# Editing a nanobody against a Christiangramia HPt domain-containing protein

The target is an HPt domain-containing protein from unclassified Christiangramia.

Target sequence: MLKSPNLDYIKQLSGGDKDFERKIITIIKKELPVEIQSYKKNISAREFEKAAENIHKIKHKIGIFQMEEAYKLAIDYEEALREKEDRYKEKFEIYLGQLKSFVESCEI

Starting nanobody, numbered sequentially along the chain: QVQLQESGGGLVQPGGSLRLSCAASGTRDSAWLMGWYRQAPGKERELVASIFDGGDTAYAESVEGRFTISRDNVKNTLYLQMNSLKPEDTAMYYCRDLSERSWGQGTQVTVSS

Folding the sequences together gives this model.
């Protein structure tokens, strides 16, 4: 069963401090679109090492929302890209869509 | 994997200042999100300040305006400048890598006459 993205870890970090939760989400909302755009540019240009760097940064956001299966795939995808292979691209981009939608749905 | 070492604690009079440092090792890149927590005797650990790798910061209300968090991504070092210290700031201060869920060992800050 796939684990849905959630805020449980962010709430743990914040210890009930709603302003801190809001700040983390605000920063992710600011960073993630830029990281996704850079990833799409690099993968379409077949700049696989740069794309791997994009996955590395996006992976932190995947992890903080506890998307465990997506996180494992991101590790494998990053490694494959550094070996100039893109075989996990389609599956990763499905998870990337889920992440993007979840982040957009988060209220500040 | 990530190892964190705090330093810079000590005994200081009310109104004084201290600067805490946290050296990170065992990582290949800068942590995305770092923070300082503190734990006073008999209390839960609480978040004091945090900083993202891009420089954005957040502070607990009790320390805002008095404490400044900063980081040096080249040295992999996190700092907490603590000014206008009060007896209520007495606590063990912990560095945390929130991305990797790591804690340091702690450094004691005591504010007392």
């Amino acid at each position: 069963m796939l684990k849905s993205p959630n805020l449980d870890y962010i709430k743990q970090l914040s210890g009930g401090d709603k302003d801190f939760e809001r700040k983390i989400i605000t920063i992710i909302k600011k960073e993630l679109p830029v990281e996704i755009q850079s990833y799409k540019k690099n993968i379409s240009a077949r700049e696989f090492e740069k794309a791997a760097e994009n996955i590395h940064k996006i992976k932190h956001k995947i992890g903080i929302f506890q998307m465990e299966e997506a996180y494992k795939l991101a590790i494998d995808y990053e490694e494959a890209l550094r070996e100039k292979e893109d075989r996990y691209k389609e599956k990763f981009e499905i998870y990337l869509g889920q992440l993007k939608s979840f982040v957009e749905s988060c209220e500040i | 994997q990530v190892q964190l070492q705090e330093s810079g604690g000590g005994l200081v009079q009310p109104g004084g200042s201290l600067r805490l440092s946290c050296a990170a090792s065992g990582t290949r890149d800068s942590a995305w999100l770092m923070g300082w927590y503190r734990q006073a005797p008999g209390k839960e650990r609480e978040l004091v300040a945090s900083i993202f790798d891009g420089g954005d910061t957040a502070y607990a209300e009790s320390v805002e305006g008095r404490f400044t968090i900063s980081r040096d991504n080249v040295k992999n070092t996190l700092y907490l400048q603590m000014n206008s210290l009060k007896p209520e700031d007495t606590a063990m201060y912990y560095c945390r890598d929130l991305s990797e869920r790591s804690w340091g060992q702690g450094t004691q800050v005591t504010v007392s006459s």

The structures and effects described here are computed predictions, plausible but untested by experiment.

## D29A + R96N

In the nanobody's CDR1, Asp29 hydrogen-bonds to target His56, while Arg96 in CDR3 only grazes target Tyr9 and Leu13. The mutant is predicted to diminish binding, so the starting design remains the parent. Ala29 has no lasting contact, and Asn96 stays peripheral. The lost hydrogen bond is a possible cause, but the two edits cannot be separated.

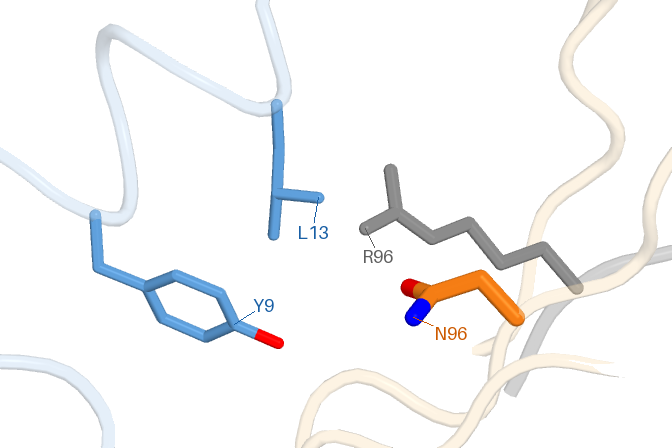
R96N near target Tyr9 and Leu13, with the old side chain gray, the new one orange and target residues blue. In every panel, a dashed line is a polar contact in that particular model; some don't hold up in repeat predictions, and the text doesn't count them.

## L33F + R96S

Leu33 in CDR1 brushes target Ile24, and Arg96 lies at the edge of target Tyr9 and Leu13. The modelled interaction is essentially unchanged, and the parent stays. Phe33 reaches target Leu13, Ile24 and Ile64, while Ser96 loses touch. The added hydrophobic contact may be offset by lost hydrogen bonds from binder Trp32 and Tyr37.

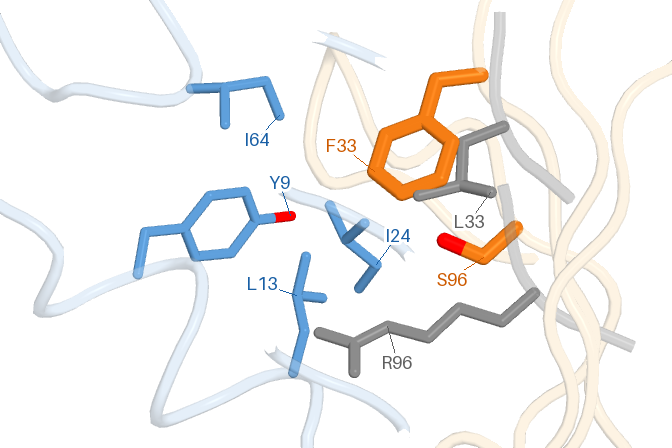
L33F and R96S with target Tyr9, Leu13, Ile24 and Ile64.

## D29Y + T57A

Asp29 holds target His56, and Thr57 in CDR2 just reaches target Lys23. This pair is predicted to boost binding and becomes the parent. The backbone of Ala57 hydrogen-bonds to target Lys23, and binder Arg28 settles against target Arg82. Tyr29, like Ala29 earlier, has no stable partner, so losing the His56 bond need not be costly. The backbone bond may contribute to the gain.

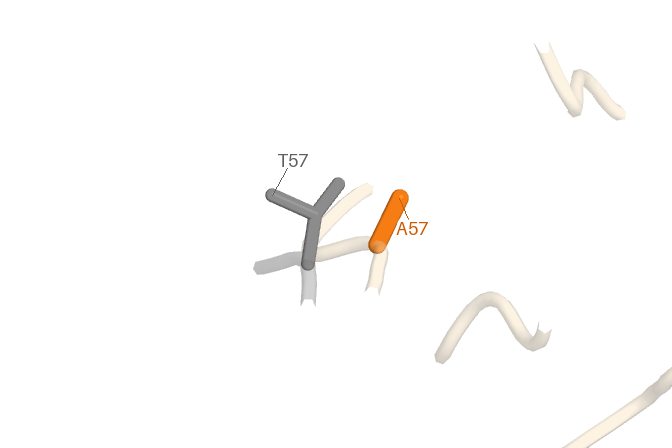
T57A, with no target residue near enough to be drawn.

## L33T + F52V + D56L + S99R

Leu33 now rests on target Ile24. In CDR2, Phe52 covers target Lys23, Ile24 and Ile27, and Asp56 also meets Ile27. Ser99 in CDR3 lies against target His60. The calculation strongly disfavors the mutant, which is dropped. No reliable binding arrangement emerges. Shrinking the side chains over target Ile24 could strip away hydrophobic contact, although any of these edits might be responsible.

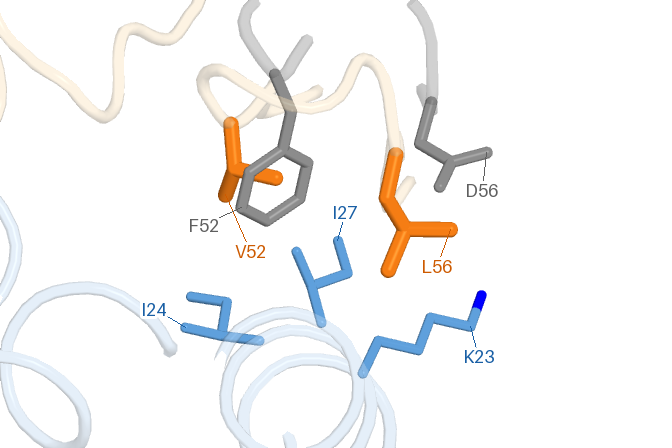
D56L and F52V with target Lys23, Ile24 and Ile27.

## F52I + R96Q

Phe52 spans target Lys23, Ile24 and Ile27, while Arg96 remains marginal. The modelled interaction gets weaker, and the parent is kept. The nanobody shifts: Ile52 trades target Ile27 for Phe20, Gln96 makes no lasting contact, and binder Trp32 loses target Glu31 and His60. Since serine at 96 was tolerated in an earlier mutant, the loss of the flat aromatic ring is the likelier cause.

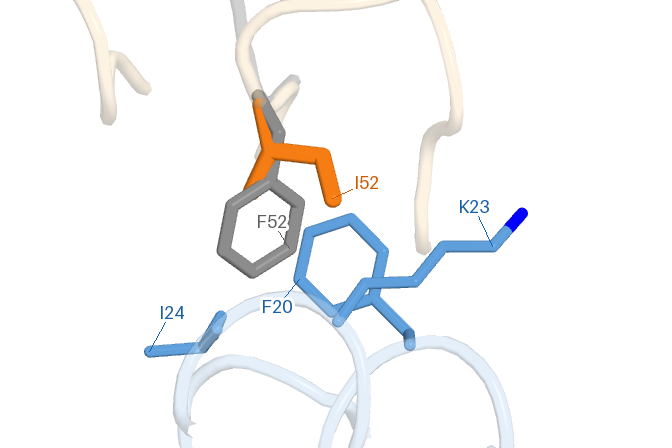
F52I with target Phe20, Lys23 and Ile24, the old binder laid onto the new pose.

## R28N + D56T

Arg28 in CDR1 lies against the similarly charged target Arg82, and Asp56 touches target Ile27. Predicted binding holds level, so neither edit is adopted. Asn28 keeps the Arg82 contact without the repulsion, and Thr56 moves to target Lys23. Neither original side chain appears essential in this parent.

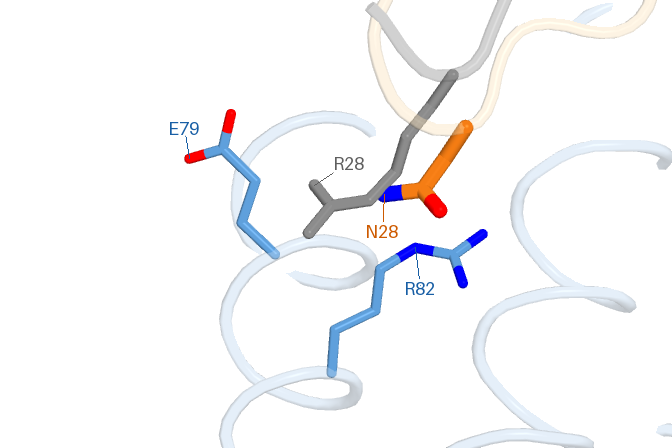
R28N beside target Glu79 and Arg82.

## F52L + A58R + E100K + R101K

Phe52 sits on the target's Ile24 and Ile27 patch, and Ala58 in CDR2 touches target Phe20. In CDR3, Glu100 skims target Tyr71, while Arg101 contacts target Tyr9 and hydrogen-bonds to the Gly63 backbone. Together the edits are predicted to diminish binding sharply, and they are discarded.

Arg58 gains a salt bridge to target Asp17, Lys101 bonds to target Gln66, and Lys100 stays peripheral. However, Leu52 retains only target Ile27, and binder Leu47 and Ser50 leave target Phe20. The new polar contacts apparently cannot make up for the thinner packing.

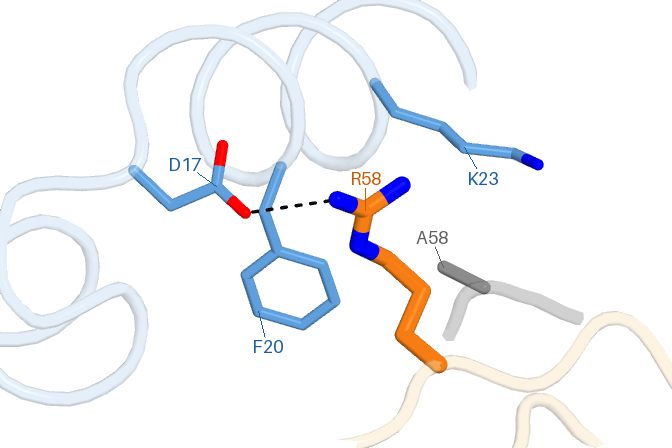
A58R with target Asp17, Phe20 and Lys23.

## F52M + L98V

Phe52 covers target Lys23, Ile24 and Ile27. Leu98 in CDR3 leans on target Leu13 and bonds through its backbone to target Tyr9. The modelled interaction gets much weaker, leaving the parent in place. Met52 still reaches target Ile24 and Ile27, and binder Glu100 gains hydrogen bonds to target His56 and His60, but Val98 loses the backbone bond. A flexible methionine may be a poor substitute for a rigid ring, and the shorter, branched valine may seat CDR3 differently.

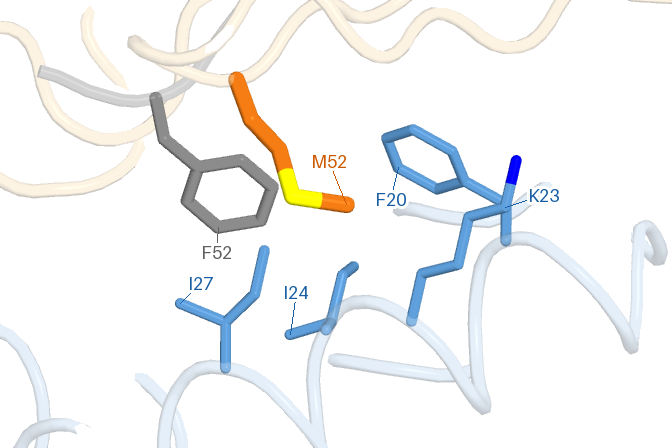
F52M with target Phe20, Lys23, Ile24 and Ile27.

## W32S + S99Q

Trp32 in CDR1 nestles among target Ile28, His60, Lys61 and Ile64 and hydrogen-bonds to target Glu31. Ser99 also touches target His60. This mutant is heavily disfavored by the calculation and is set aside. The pose moves, Ser32 keeps only target His60, and Gln99 meets target Tyr71. Serine is probably too small to replace the surface that the ring buried.

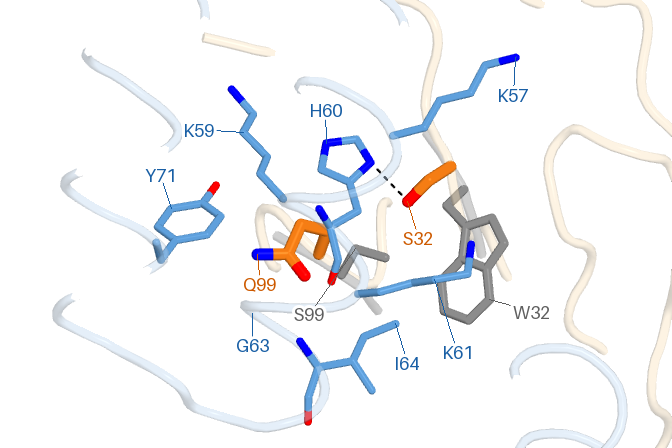
W32S and S99Q among target residues including His60, Lys61, Ile64 and Tyr71.

## A31I + W32Y + S99I + R101Y

Ala31 in CDR1 has no regular partner, and Trp32 occupies the site around target His60 and Ile64. Ser99 touches target His60, while Arg101 engages target Tyr9 and Gly63. The modelled interaction gets stronger, making this the new parent.

The nanobody repositions. Tyr32 lies along target His56, Lys57 and His60, and binder Tyr29 now reaches His56. Ile99 contacts target His60, Gly63, Ile64 and Tyr71, while Ile31 and Tyr101 have no consistent contact. Plausibly, isoleucine takes over hydrophobic surface that tryptophan vacates while tyrosine preserves a ring at His60, though no edit is isolated.

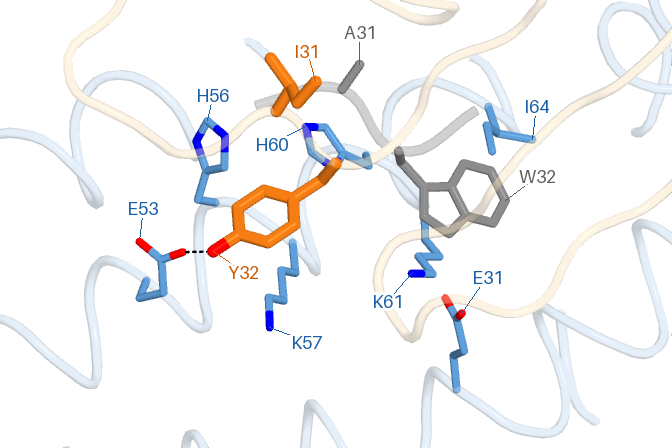
W32Y and A31I with target residues including His56, Lys57, His60 and Lys61.

## S50D + D53P

In CDR2, Ser50 brushes target Phe20. Asp53 forms a salt bridge with target Lys61, hydrogen-bonds to His60 and touches Lys57, despite the nearby acids Glu31 and Glu35. Predicted binding falls steeply, and the parent stands. The model cannot place the mutant with confidence. Proline removes those polar bonds and constrains the loop, while Asp50 would put a charge beside a hydrophobic ring; either could do the damage.

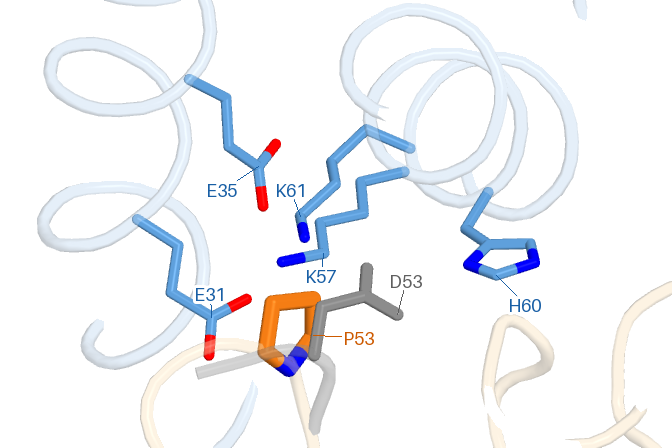
D53P, laid onto the parent's pose, with target Glu31, Glu35, Lys57, His60 and Lys61.

## S30N + Y59L

Ser30 in CDR1 makes glancing contact with target His56, as Tyr59 in CDR2 does with target Phe20 and Lys23. The calculation disfavors the pair, which is not carried forward. Asn30 loses touch and Leu59 stays marginal. Binder Tyr32 exchanges target Lys57 for bonds to Glu31 and Lys61. These contacts offer no clear explanation for the decline.

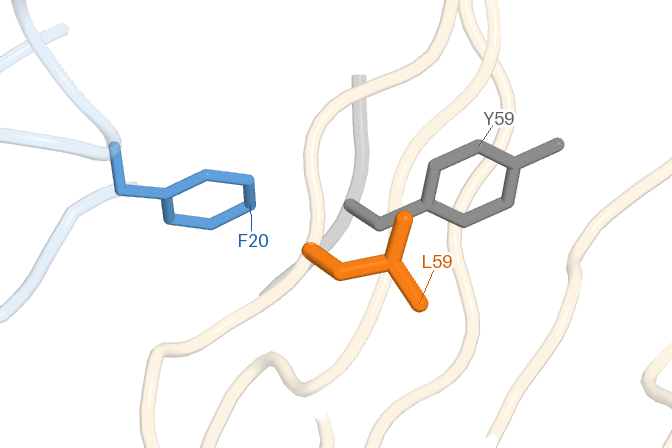
Y59L near target Phe20.

## G54E + Y101G

Gly54 in CDR2 hydrogen-bonds through its backbone to target Glu31, and Tyr101 has no steady partner. The mutant is predicted to boost binding greatly and takes over as the parent. Glu54 keeps the backbone bond, lies against target Glu31 and Glu35, and forms a salt bridge with target Lys57. Gly101 only skims target Tyr9, and framework Tyr37 regains its bond to the target Leu13 backbone. Added side-chain contact at 54 may outweigh the repulsion from Glu35, but removing bulk at 101 could also help.

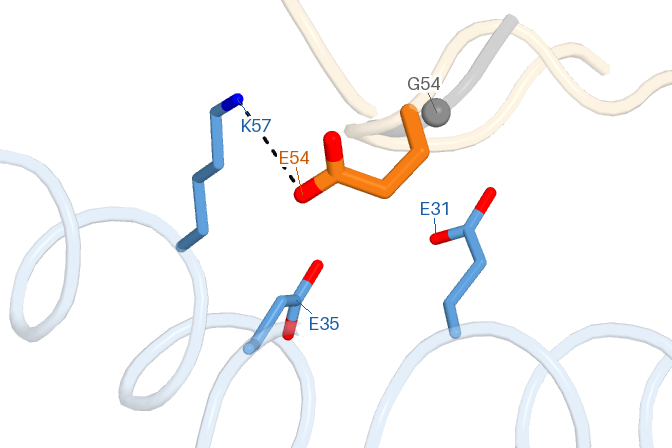
G54E with target Glu31, Glu35 and Lys57.

## Y29N + E54W + D56V + A57M

Tyr29 rests on target His56, and Glu54 pairs with target Lys57. Asp56 contacts target Ile27 and Glu31 and forms a salt bridge with Lys30, while Ala57 grazes target Ile27. The modelled interaction becomes far weaker, so the parent is retained. No dependable pose is found. Removing these salt bridges while placing bulky, nonpolar groups against a charged surface is a plausible cause.

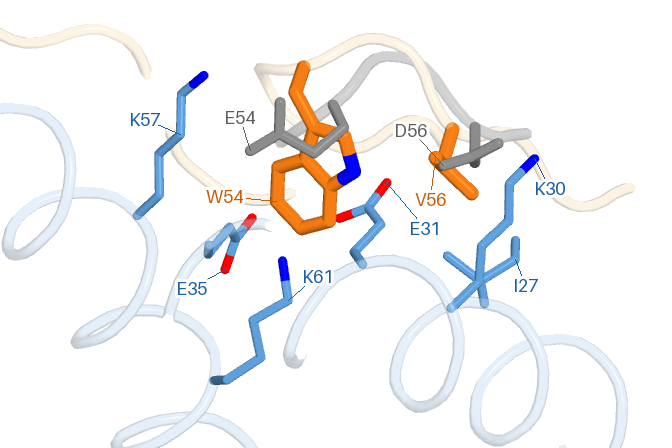
E54W and D56V, laid onto the parent's pose, with target Ile27, Lys30, Glu31, Glu35, Lys57 and Lys61.

## Y29Q + A58E

Tyr29 touches target His56, and Ala58 fits against target Phe20 and Lys23. These edits are predicted to diminish binding and are left behind. Gln29 gains a hydrogen bond to target His56, but Glu58 brings negative charge near target Asp19. The pose shifts, and binder Phe52 loses target Ile28. Repulsion may contribute, though arginine at 58 also appeared in a disfavored mutant, so size may matter too.

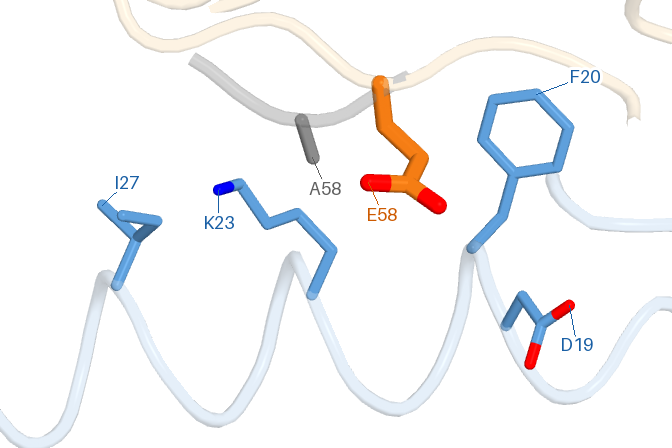
A58E with target Asp19, Phe20, Lys23 and Ile27.

## D53E + E54M + R96F + L98W

Asp53 and Glu54 form salt bridges with target Lys61 and Lys57, respectively. Arg96 is peripheral, and Leu98 engages target Tyr9 and Leu13. The calculation shows no clear preference, and the parent stays.

Both salt bridges disappear, but so do the like-charge contacts at these positions. Glu53 still bonds to target His60, Met54 meets target Val34, and both keep backbone bonds to target Glu31. Phe96 and Trp98 contact target Leu13, with Trp98 extending to Ile24. Gains and losses may cancel, suggesting that these salt bridges are replaceable.

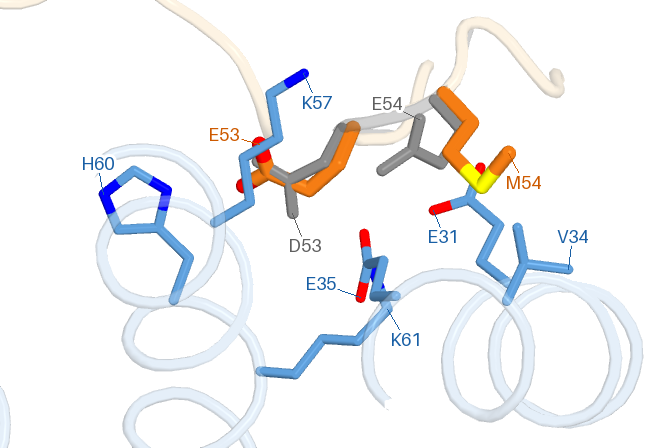
D53E and E54M with target Glu31, Val34, Glu35, Lys57, His60 and Lys61.

## F52K + Y59M

Phe52 covers target Ile24, Ile27 and Ile28, and the backbone of Tyr59 hydrogen-bonds to target Lys23. The calculation strongly disfavors the mutant, and the parent is kept. The model finds no convincing complex. Burying a lysine against isoleucines is the likely problem, although Met59 may share responsibility.

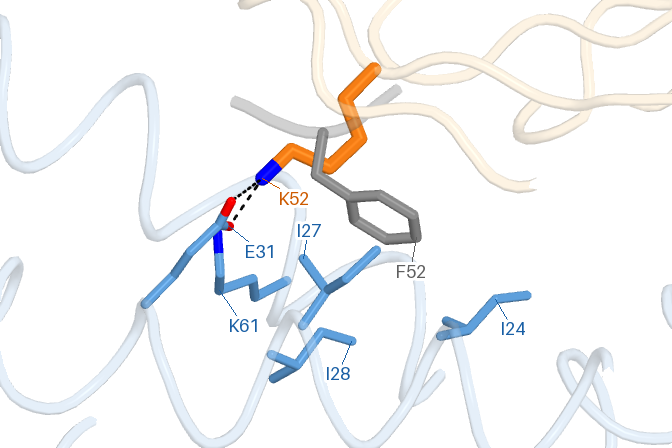
F52K with target Ile24, Ile27, Ile28, Glu31 and Lys61.

## The resulting design

The best design is the G54E + Y101G mutant, which differs from the start by D29Y + A31I + W32Y + G54E + T57A + S99I + R101G. It is predicted to bind far more strongly, with a confidently modelled interface.

Final sequence: QVQLQESGGGLVQPGGSLRLSCAASGTRYSIYLMGWYRQAPGKERELVASIFDEGDAAYAESVEGRFTISRDNVKNTLYLQMNSLKPEDTAMYYCRDLIEGSWGQGTQVTVSS

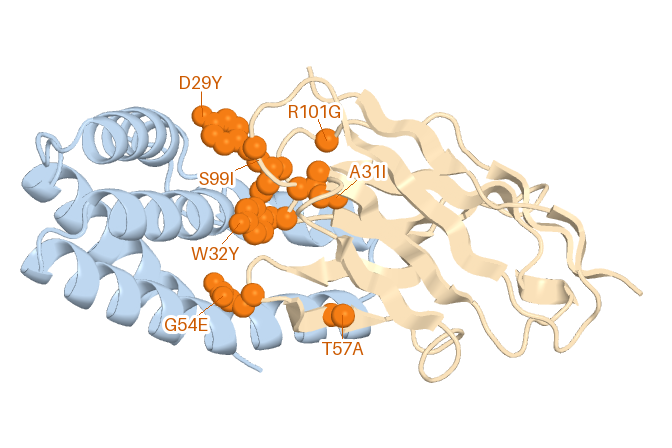
The final complex, with the target pale blue, the binder pale orange and side chains that differ from the start as orange spheres.

## What the target wants

The predictions favor phenylalanine at binder position 52, over target Ile24, Ile27 and Ile28. Every mutant replacing it fares worse, though each also carries other edits. Nearby, target Phe20 is met by binder Leu47, Ser50, Ala58 and Ala60, and the small alanine at 58 appears preferable to a longer, charged residue.

Around target His56 and His60, the calculation favors an aromatic residue at binder position 32, with tyrosine working alongside Ile99. At target Tyr9 and Leu13, it favors a sizeable hydrophobic residue at 98 that keeps its backbone hydrogen bond. Binder position 101 needs no side chain, and 96 seems permissive.

The charged surface of target Lys30, Glu31, Lys57 and Lys61 is matched by binder Asp53, Glu54 and Asp56. Individual salt bridges seem negotiable, whereas the bond from 53 to target His60 and the backbone bonds to Glu31 persist in the tolerated variant of 53 and 54. The predictions argue against charge at binder positions 50 and 52, proline at 53, a tiny residue at 32, and making 54 and 56 hydrophobic together, with the caveat that all these changes come in combination with others.